# Designing a minibinder against 6-carboxy-5,6,7,8-tetrahydropterin synthase

The surface that this binder comes to cover is made of short stretches of strand, the loops beside them and a little helix. It belongs to 6-carboxy-5,6,7,8-tetrahydropterin synthase from Exiguobacterium, and the binder is a helical miniprotein of 64 residues. None of these binders has been made or tested, so every structure and every effect on binding is a prediction.

Target sequence: MKNAPFLAPTSVEAKQDGSLIYCKHRVQIVKEVTFDAAHHLFDYDGKCRALHGHTYKLQMGISGFLDNRGMTLDFGDLKAIFKEELEPYLDHRYLNESLPYMNTTAENMCYWIFEQLAKHLPDERDVRVEFVKLYETPTSYAEFRREWLVD

Starting binder: SIEQEVLEFLEELMEKYPEFYLLIKIAYKIYEGYVETGNQKDKKEALAFIKAILEAIEEWEASQ

This is the structural model for those sequences.
């Protein structure tokens, strides 16, 4: 083979264009966090059910096109959004007081979390919430997915 | 202070009712936040929750 143009680009060439993007497609990341909270639920007759405490597990699925560092969204930035915008209503809270306009089922909370994430994500590179999964116990969860937004 | 007395009461309550530890711990953290910041919404939240816990404990004891 006499054809030198088949040599792979060096790392110097990649750095000179100022981009480390390898993948040109949308990529989803998932961040998992936990929080402790308590609540009553209301039954069919509107009566308060027993007081419950849970350690919730929350998975946040975020997709988008990659930034110049090759990230959909920095995991640290996603953690910061959770801590600043969601955690004050969720972790170590009595949910009936911190989320007063809902029956605090895993389903309602899951959707509320989806809404808050969507509201606070950066408006760039088509970054968006793909799903929220909220475990009330290790084996029981509710999920809301972007494709279930009927628009 | 009254605020410290509430925190001490919650600590004693956690020891006395280990079955309710997670609930009481959550109440402690909310009230502790009020003590640190003066946030009256946190005070209201904590007091409502403490009342709910005490009622749950009473019901639990009656069922023993």
């Amino acid at each position: 083979m006499k054809n030198a143009p088949f040599l792979a680009p060096t790392s110097v060439e990649a750095k000179q264009d100022g981009s480390l993007i390898y993948c040109k497609h949308r990529v989803q990341i998932v961040k998992e966090v936990t929080f402790d909270a308590a609540h009553h639920l209301f039954d069919y007759d509107g009566k308060c059910r027993a007081l419950h405490g849970h350690t919730y597990k929350l998975q946040m699925g975020i997709s988008g096109f990659l930034d110049n560092r090759g990230m959909t969204l920095d995991f640290g930035d996603l953690k910061a959004i959770f801590k600043e915008e969601l955690e004050p209503y969720l972790d170590h809270r009595y949910l009936n007081e911190s989320l007063p306009y809902m029956n605090t089922t895993a389903e309602n909370m899951c959707y509320w979390i989806f809404e808050q994430l969507a509201k606070h994500l950066p408006d760039e590179r088509d970054v968006r919430v793909e799903f929220v999964k909220l475990y009330e116990t290790p084996t029981s969860y509710a999920e809301f997915r972007r494709e279930w937004l009927v628009d | 202070s009254i605020e410290q007395e509430v925190l001490e009461f919650l600590e004693e309550l956690m020891e006395k009712y280990p079955e309710f530890y997670l609930l009481i711990k959550i109440a402690y953290k909310i009230y502790e936040g009020y003590v640190e910041t003066g946030n009256q919404k946190d005070k209201k939240e904590a007091l409502a929750f403490i009342k709910a816990i005490l009622e749950a404990i009473e019901e639990w004891e009656a069922s023993q």

The starting binder has no reliably modelled position on the target. Each variant is made from the best design so far and compared with it, and all swaps are in the binder.

## Binder helices 2 and 3

Is binding predicted to survive L to R at position 22 together with D to G at position 42?

Result: No, it weakens, and both swaps are dropped. Neither design settles into a trustworthy pose, so contacts cannot explain the loss. Arginine replaces a hydrophobic side chain in helix 2 and glycine may loosen helix 3; either could matter.

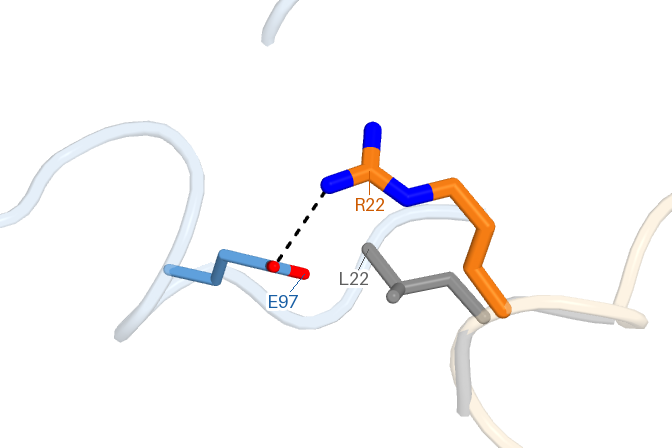
L to R at position 22 near target E97, with the old binder laid onto the new pose, the old side chain gray, the new one orange and target residues blue. Here and below, any dashes link polar atoms that lie close in one sampled model; only those that persist from model to model count as bonds in the text.

Is L to M at position 23 expected to improve on the best design so far?

Result: No, the two are roughly equal, and L23 stays. Methionine, a more flexible hydrophobic residue in helix 2, rests against target L51 and H52. The starting pose is too uncertain for a comparison of contacts.

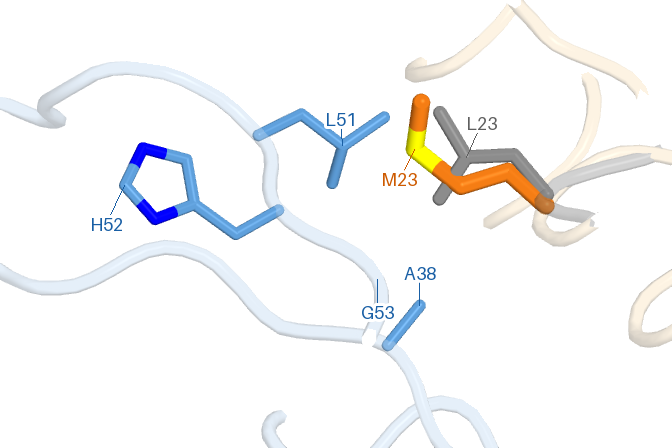
L to M at position 23, with target A38, L51, H52 and G53.

Do K to A at position 25 and K to F at position 44 favour or disfavour predicted binding?

Result: They do neither, and are not kept. Helices 2 and 3 each trade a lysine for a nonpolar residue, and the binder's placement remains unresolved.

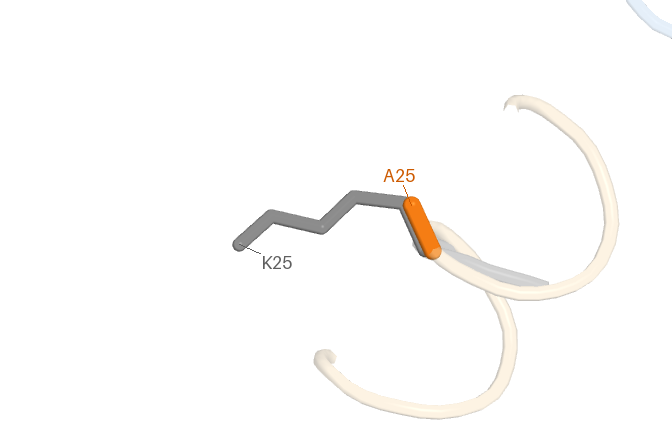
K to A at position 25, with no target residue near enough to draw.

Does modelled binding survive F to L at position 49?

Result: Yes, and it improves greatly, making this the best design so far. The binder now has a well-defined pose, with L49 of helix 3 nestled against target A38, L51 and Y94. Leucine probably fits this hydrophobic patch more comfortably than a rigid aromatic ring.

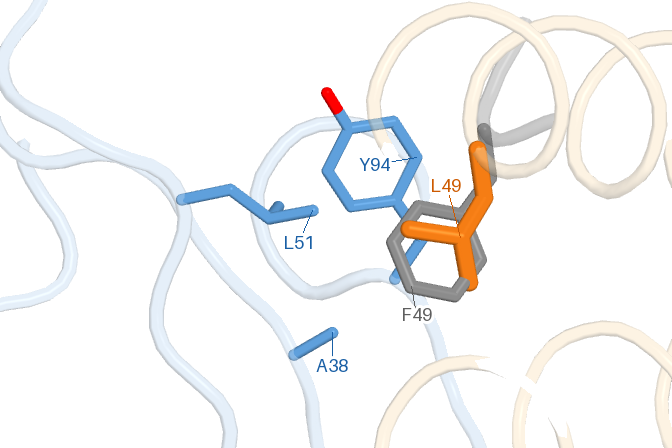
F to L at position 49, with target A38, L51 and Y94.

## Along the target loop from D91 to Y94

Is I to H at position 26 a predicted improvement?

Result: No, it is a large step backward, and I26 stays. From helix 2, isoleucine lies across target D36, A37, A38, H92 and R93, spanning strand and loop. With histidine the pose becomes uncertain, which suggests that a polar ring suits this close-fitting spot poorly.

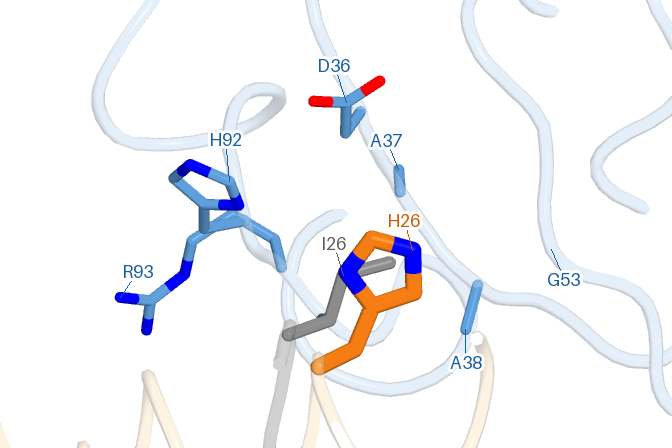
I to H at position 26, with target D36, A37, A38, H92 and R93.

How do E to K at position 45 and A to T at position 52 bear on computed binding?

Result: They strongly disfavour it, and are discarded. In helix 3, E45 forms a salt bridge with target R93, hydrogen-bonds to the backbone of Y94 and leans on Y94 and E97, while A52 touches target L51. The variant cannot be placed reliably. Lysine may repel R93 and threonine may crowd L51, but their effects cannot be separated.

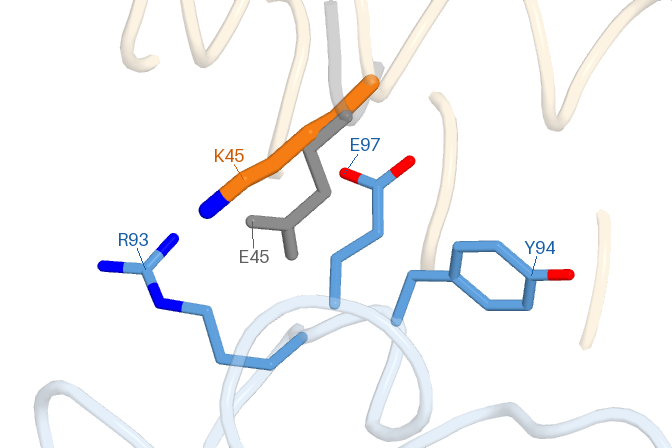
E to K at position 45, with target R93, Y94 and E97.

Does predicted binding hold up under G to R at position 33 and Q to E at position 40?

Result: Yes, it improves, and both swaps are carried forward. The contacts do not explain why. G33 makes no lasting contact, and R33 brings a positive charge close to target R93. Position 40 in helix 3 stays clear of the target, and binder D42 loses its salt bridge with R93. Replacing glycine may steady helix 2, though neither swap is tried alone.

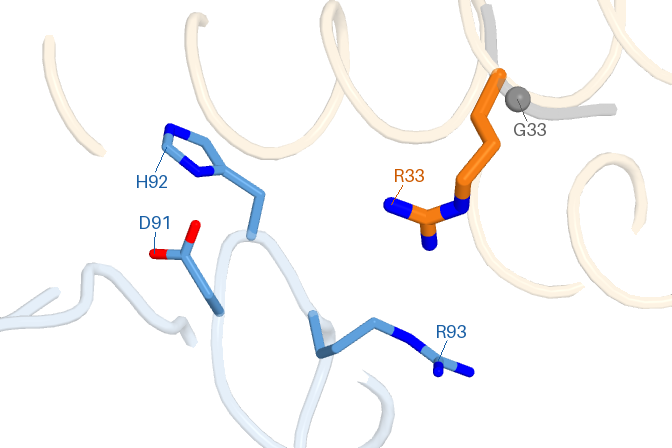
G to R at position 33, with target D91, H92 and R93.

## Beside target L51, Y94 and E97

Would L to I at position 23 with A to I at position 52 be expected to beat the best design so far?

Result: No, the variant falls far behind and is set aside. L23 reaches target A38, L51, H52 and G53, whereas I23 keeps only L51. I52 adds target Y94 to the L51 contact that alanine makes. Isoleucine's branch near the backbone may be the wrong shape at 23, or its bulk may be excessive at 52.

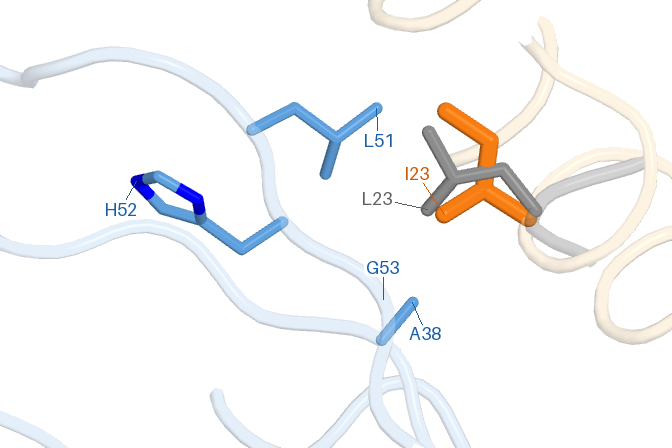
L to I at position 23, with target A38, L51, H52 and G53.

Do L to F at position 47 and A to K at position 48 help or hinder modelled binding?

Result: They help it, and both join the best design so far. In helix 3, A48 touches only target Y94. K48 keeps that contact and extends to target E97, forming a salt bridge. Position 47 has no persistent contact as either residue, so lysine is the likelier contributor, although the pair is not separated.

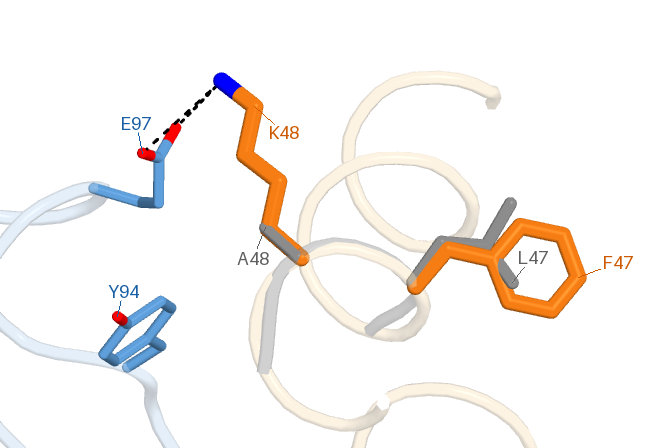
A to K at position 48 and L to F at position 47, with target Y94 and E97.

## The target strands and their neighbouring loops

Is binding expected to survive L to F at position 22 and R to K at position 33?

Result: Yes, essentially intact, but with no gain the swaps are not adopted. F22 covers target D36, G53 and H54 just as leucine does. R33, which in the best design so far hydrogen-bonds to the backbone of target H92, gives way to a lysine that bonds to the backbone of D91; both lie near R93. Binder I26 and D42 gain contact with R93, while binder L23 loses G53 and I30 loses H92. These shifts may offset one another.

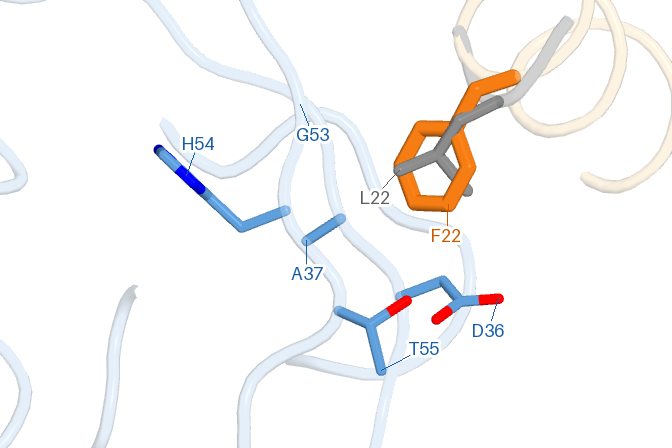
L to F at position 22, with target D36, A37, G53, H54 and T55.

Is L to M at position 22 with L to F at position 49 a predicted step forward?

Result: No, it is a long step back, and both leucines stay. M22 adds target T55 to leucine's contacts, F49 still meets target A38, L51 and Y94, and binder D42 regains its bridge to R93. However, binder L23 loses A38 and G53, and K48 loses Y94. The ring may be propping the surfaces apart, consistent with the earlier gain on removing it, though methionine could contribute.

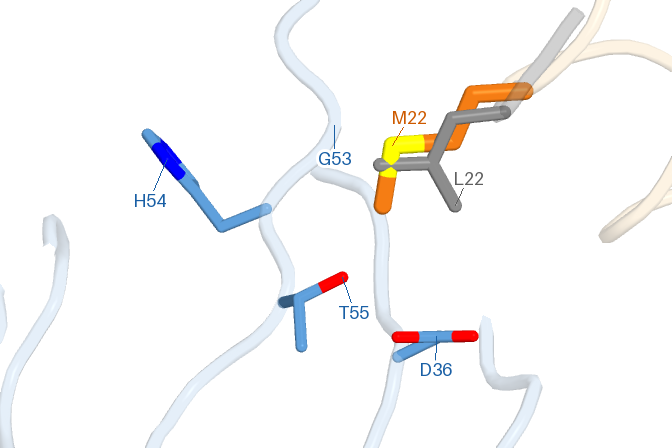
L to M at position 22, with target D36, G53, H54 and T55.

Which way do L to M at position 22 and K to E at position 48 move predicted binding?

Result: They disfavour it heavily, and neither is retained. M22 again extends to target T55. E48 still touches target Y94, but the salt bridge to E97 becomes a meeting of negative charges, and binder I53 slips off target L51. Repulsion is a plausible cause, but methionine is present in both this loss and the previous one and may share responsibility.

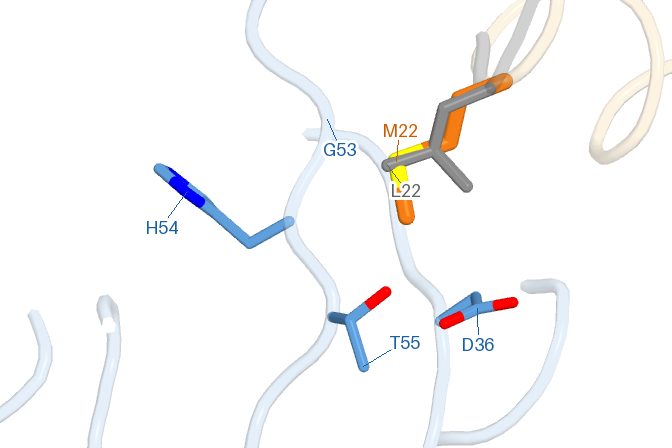
L to M at position 22, shown among target D36, G53, H54 and T55.

Does computed binding withstand L to H at position 23 and K to R at position 48?

Result: No, it weakens sharply, and the pair is dropped. H23 keeps target L51, H52 and G53 and gains a hydrogen bond to the G53 backbone, but loses A38. R48 preserves the salt bridge with target E97 without lysine's close fit against Y94 and E97. The polar bonds apparently do not make up for the lost packing.

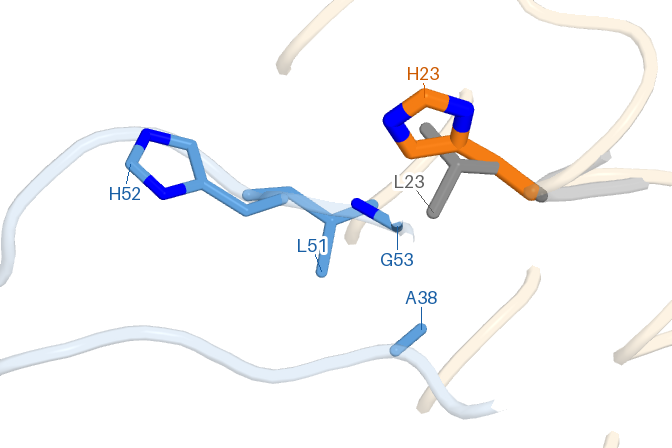
L to H at position 23, with target A38, L51, H52 and G53.

Are L to K at position 22 and E to M at position 45 expected to be an improvement?

Result: No, they are much worse and are left behind. K22 keeps target G53 and H54 and hydrogen-bonds to T55, but leaves D36. M45 lies against target R93, Y94, E97 and S98, yet cannot make glutamate's salt bridge or backbone hydrogen bond. Binder L23 also loses A38. The missing polar anchor at 45 may well matter, though the swaps act together.

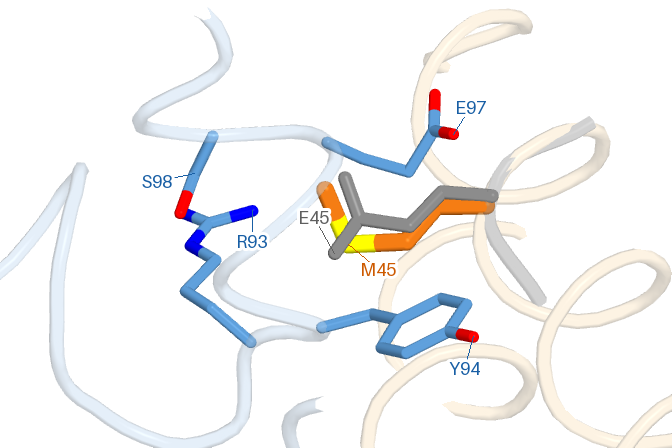
E to M at position 45, with target R93, Y94, E97 and S98.

## Around target A38 and L51

Do L to K at position 23 and L to S at position 49 work for or against predicted binding?

Result: Strongly against, so both leucines remain. They normally approach target A38 and L51 from separate helices, and the variant has no dependable pose. A charged lysine and a small polar serine probably strip away the hydrophobic centre of the interface.

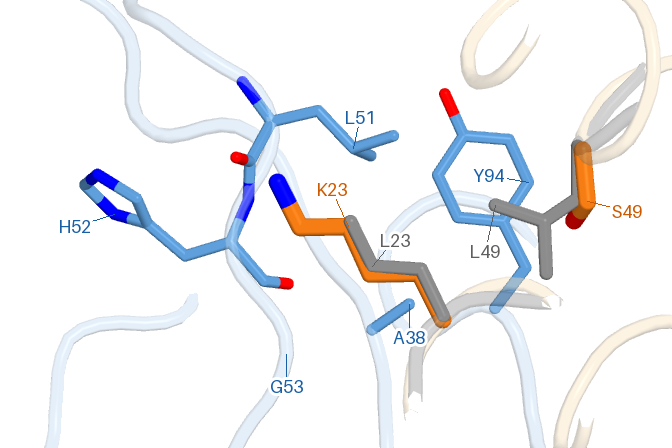
L to K at position 23 and L to S at position 49, laid onto the earlier design's pose, with target A38, L51, H52, G53 and Y94.

Does modelled binding survive I to T at position 53?

Result: Yes, about intact, though I53 is retained. Isoleucine in helix 3 sits against target L51, while the smaller threonine only grazes it, and binder L23 loses A38. The contact at 53 appears to contribute little.

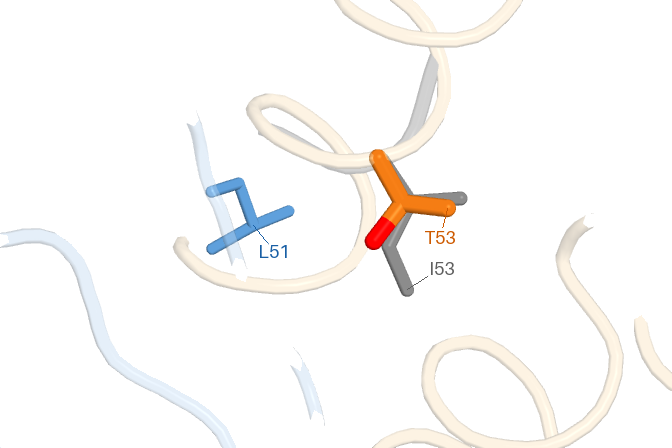
I to T at position 53, with target L51.

Is I to Y at position 53 predicted to outdo the best design so far?

Result: No, it is far worse, and is not taken up. Isoleucine's contact with target L51 gives way to an uncertain pose. Since threonine is tolerated, tyrosine's bulk is a likelier problem than its hydroxyl group.

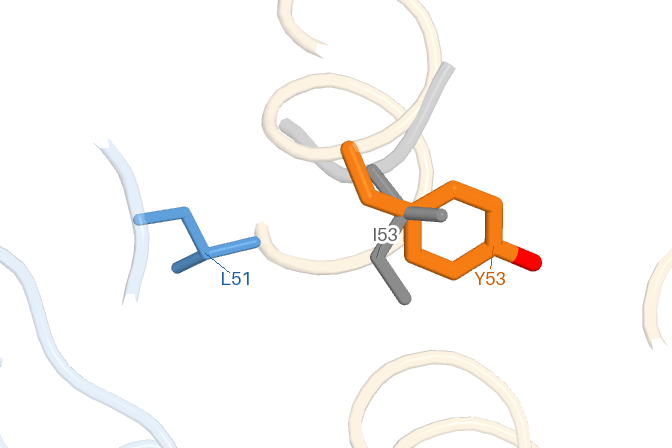
I to Y at position 53, with target L51.

Do L to H at position 22 and I to R at position 26 favour or disfavour computed binding?

Result: They disfavour it greatly, and are discarded. L22 covers target D36, G53 and H54, and I26 covers D36, A37, A38 and H92; with both replaced, no clear pose emerges. Arginine at 26 may fit poorly, as histidine seems to there, but the swap at 22 could add to the loss.

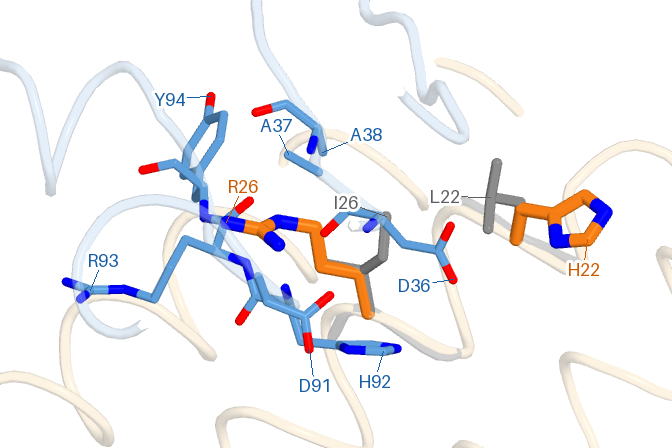
I to R at position 26 and L to H at position 22, laid onto the earlier design's pose, with target D36, A37, A38, H92 and R93.

## The whole interface

The best design overall carries G to R at position 33, Q to E at position 40, L to F at position 47, A to K at position 48 and F to L at position 49. It has a confidently modelled interface and is predicted to bind far better than the start.

Final binder: SIEQEVLEFLEELMEKYPEFYLLIKIAYKIYERYVETGNEKDKKEAFKLIKAILEAIEEWEASQ

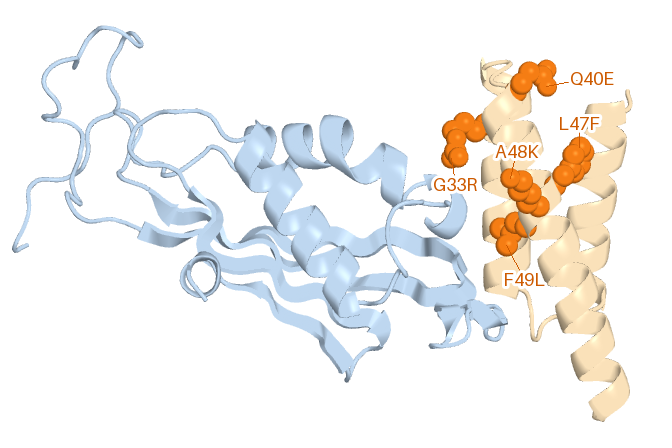
The final complex, with the target pale blue, the binder pale orange and side chains that differ from the start as orange spheres.

What does this target want from a binder? The predictions favour a closely fitted aliphatic centre, with binder L23 and L49 over target A38 and L51, and I26 spanning the strand and the H92 loop. The clearest evidence is for leucine over phenylalanine at 49 and isoleucine over histidine at 26. Binder position 22 appears to suit leucine or phenylalanine against target D36, G53 and H54. Beside target L51, the predictions favour modest side chains: alanine at 52, and isoleucine or threonine at 53.

At the rim, they favour binder E45 paired with target R93 and the Y94 backbone, and binder K48 lying along Y94 to reach E97, although this evidence comes from paired swaps. Binder K29, I30 and R33 complete the cover of target H92.

The predictions argue against polar or charged residues in the centre, aromatic bulk at 49 or 53, and charge reversals at 45 or 48. An extra contact or hydrogen bond is no assurance of better predicted binding when the surrounding fit is lost.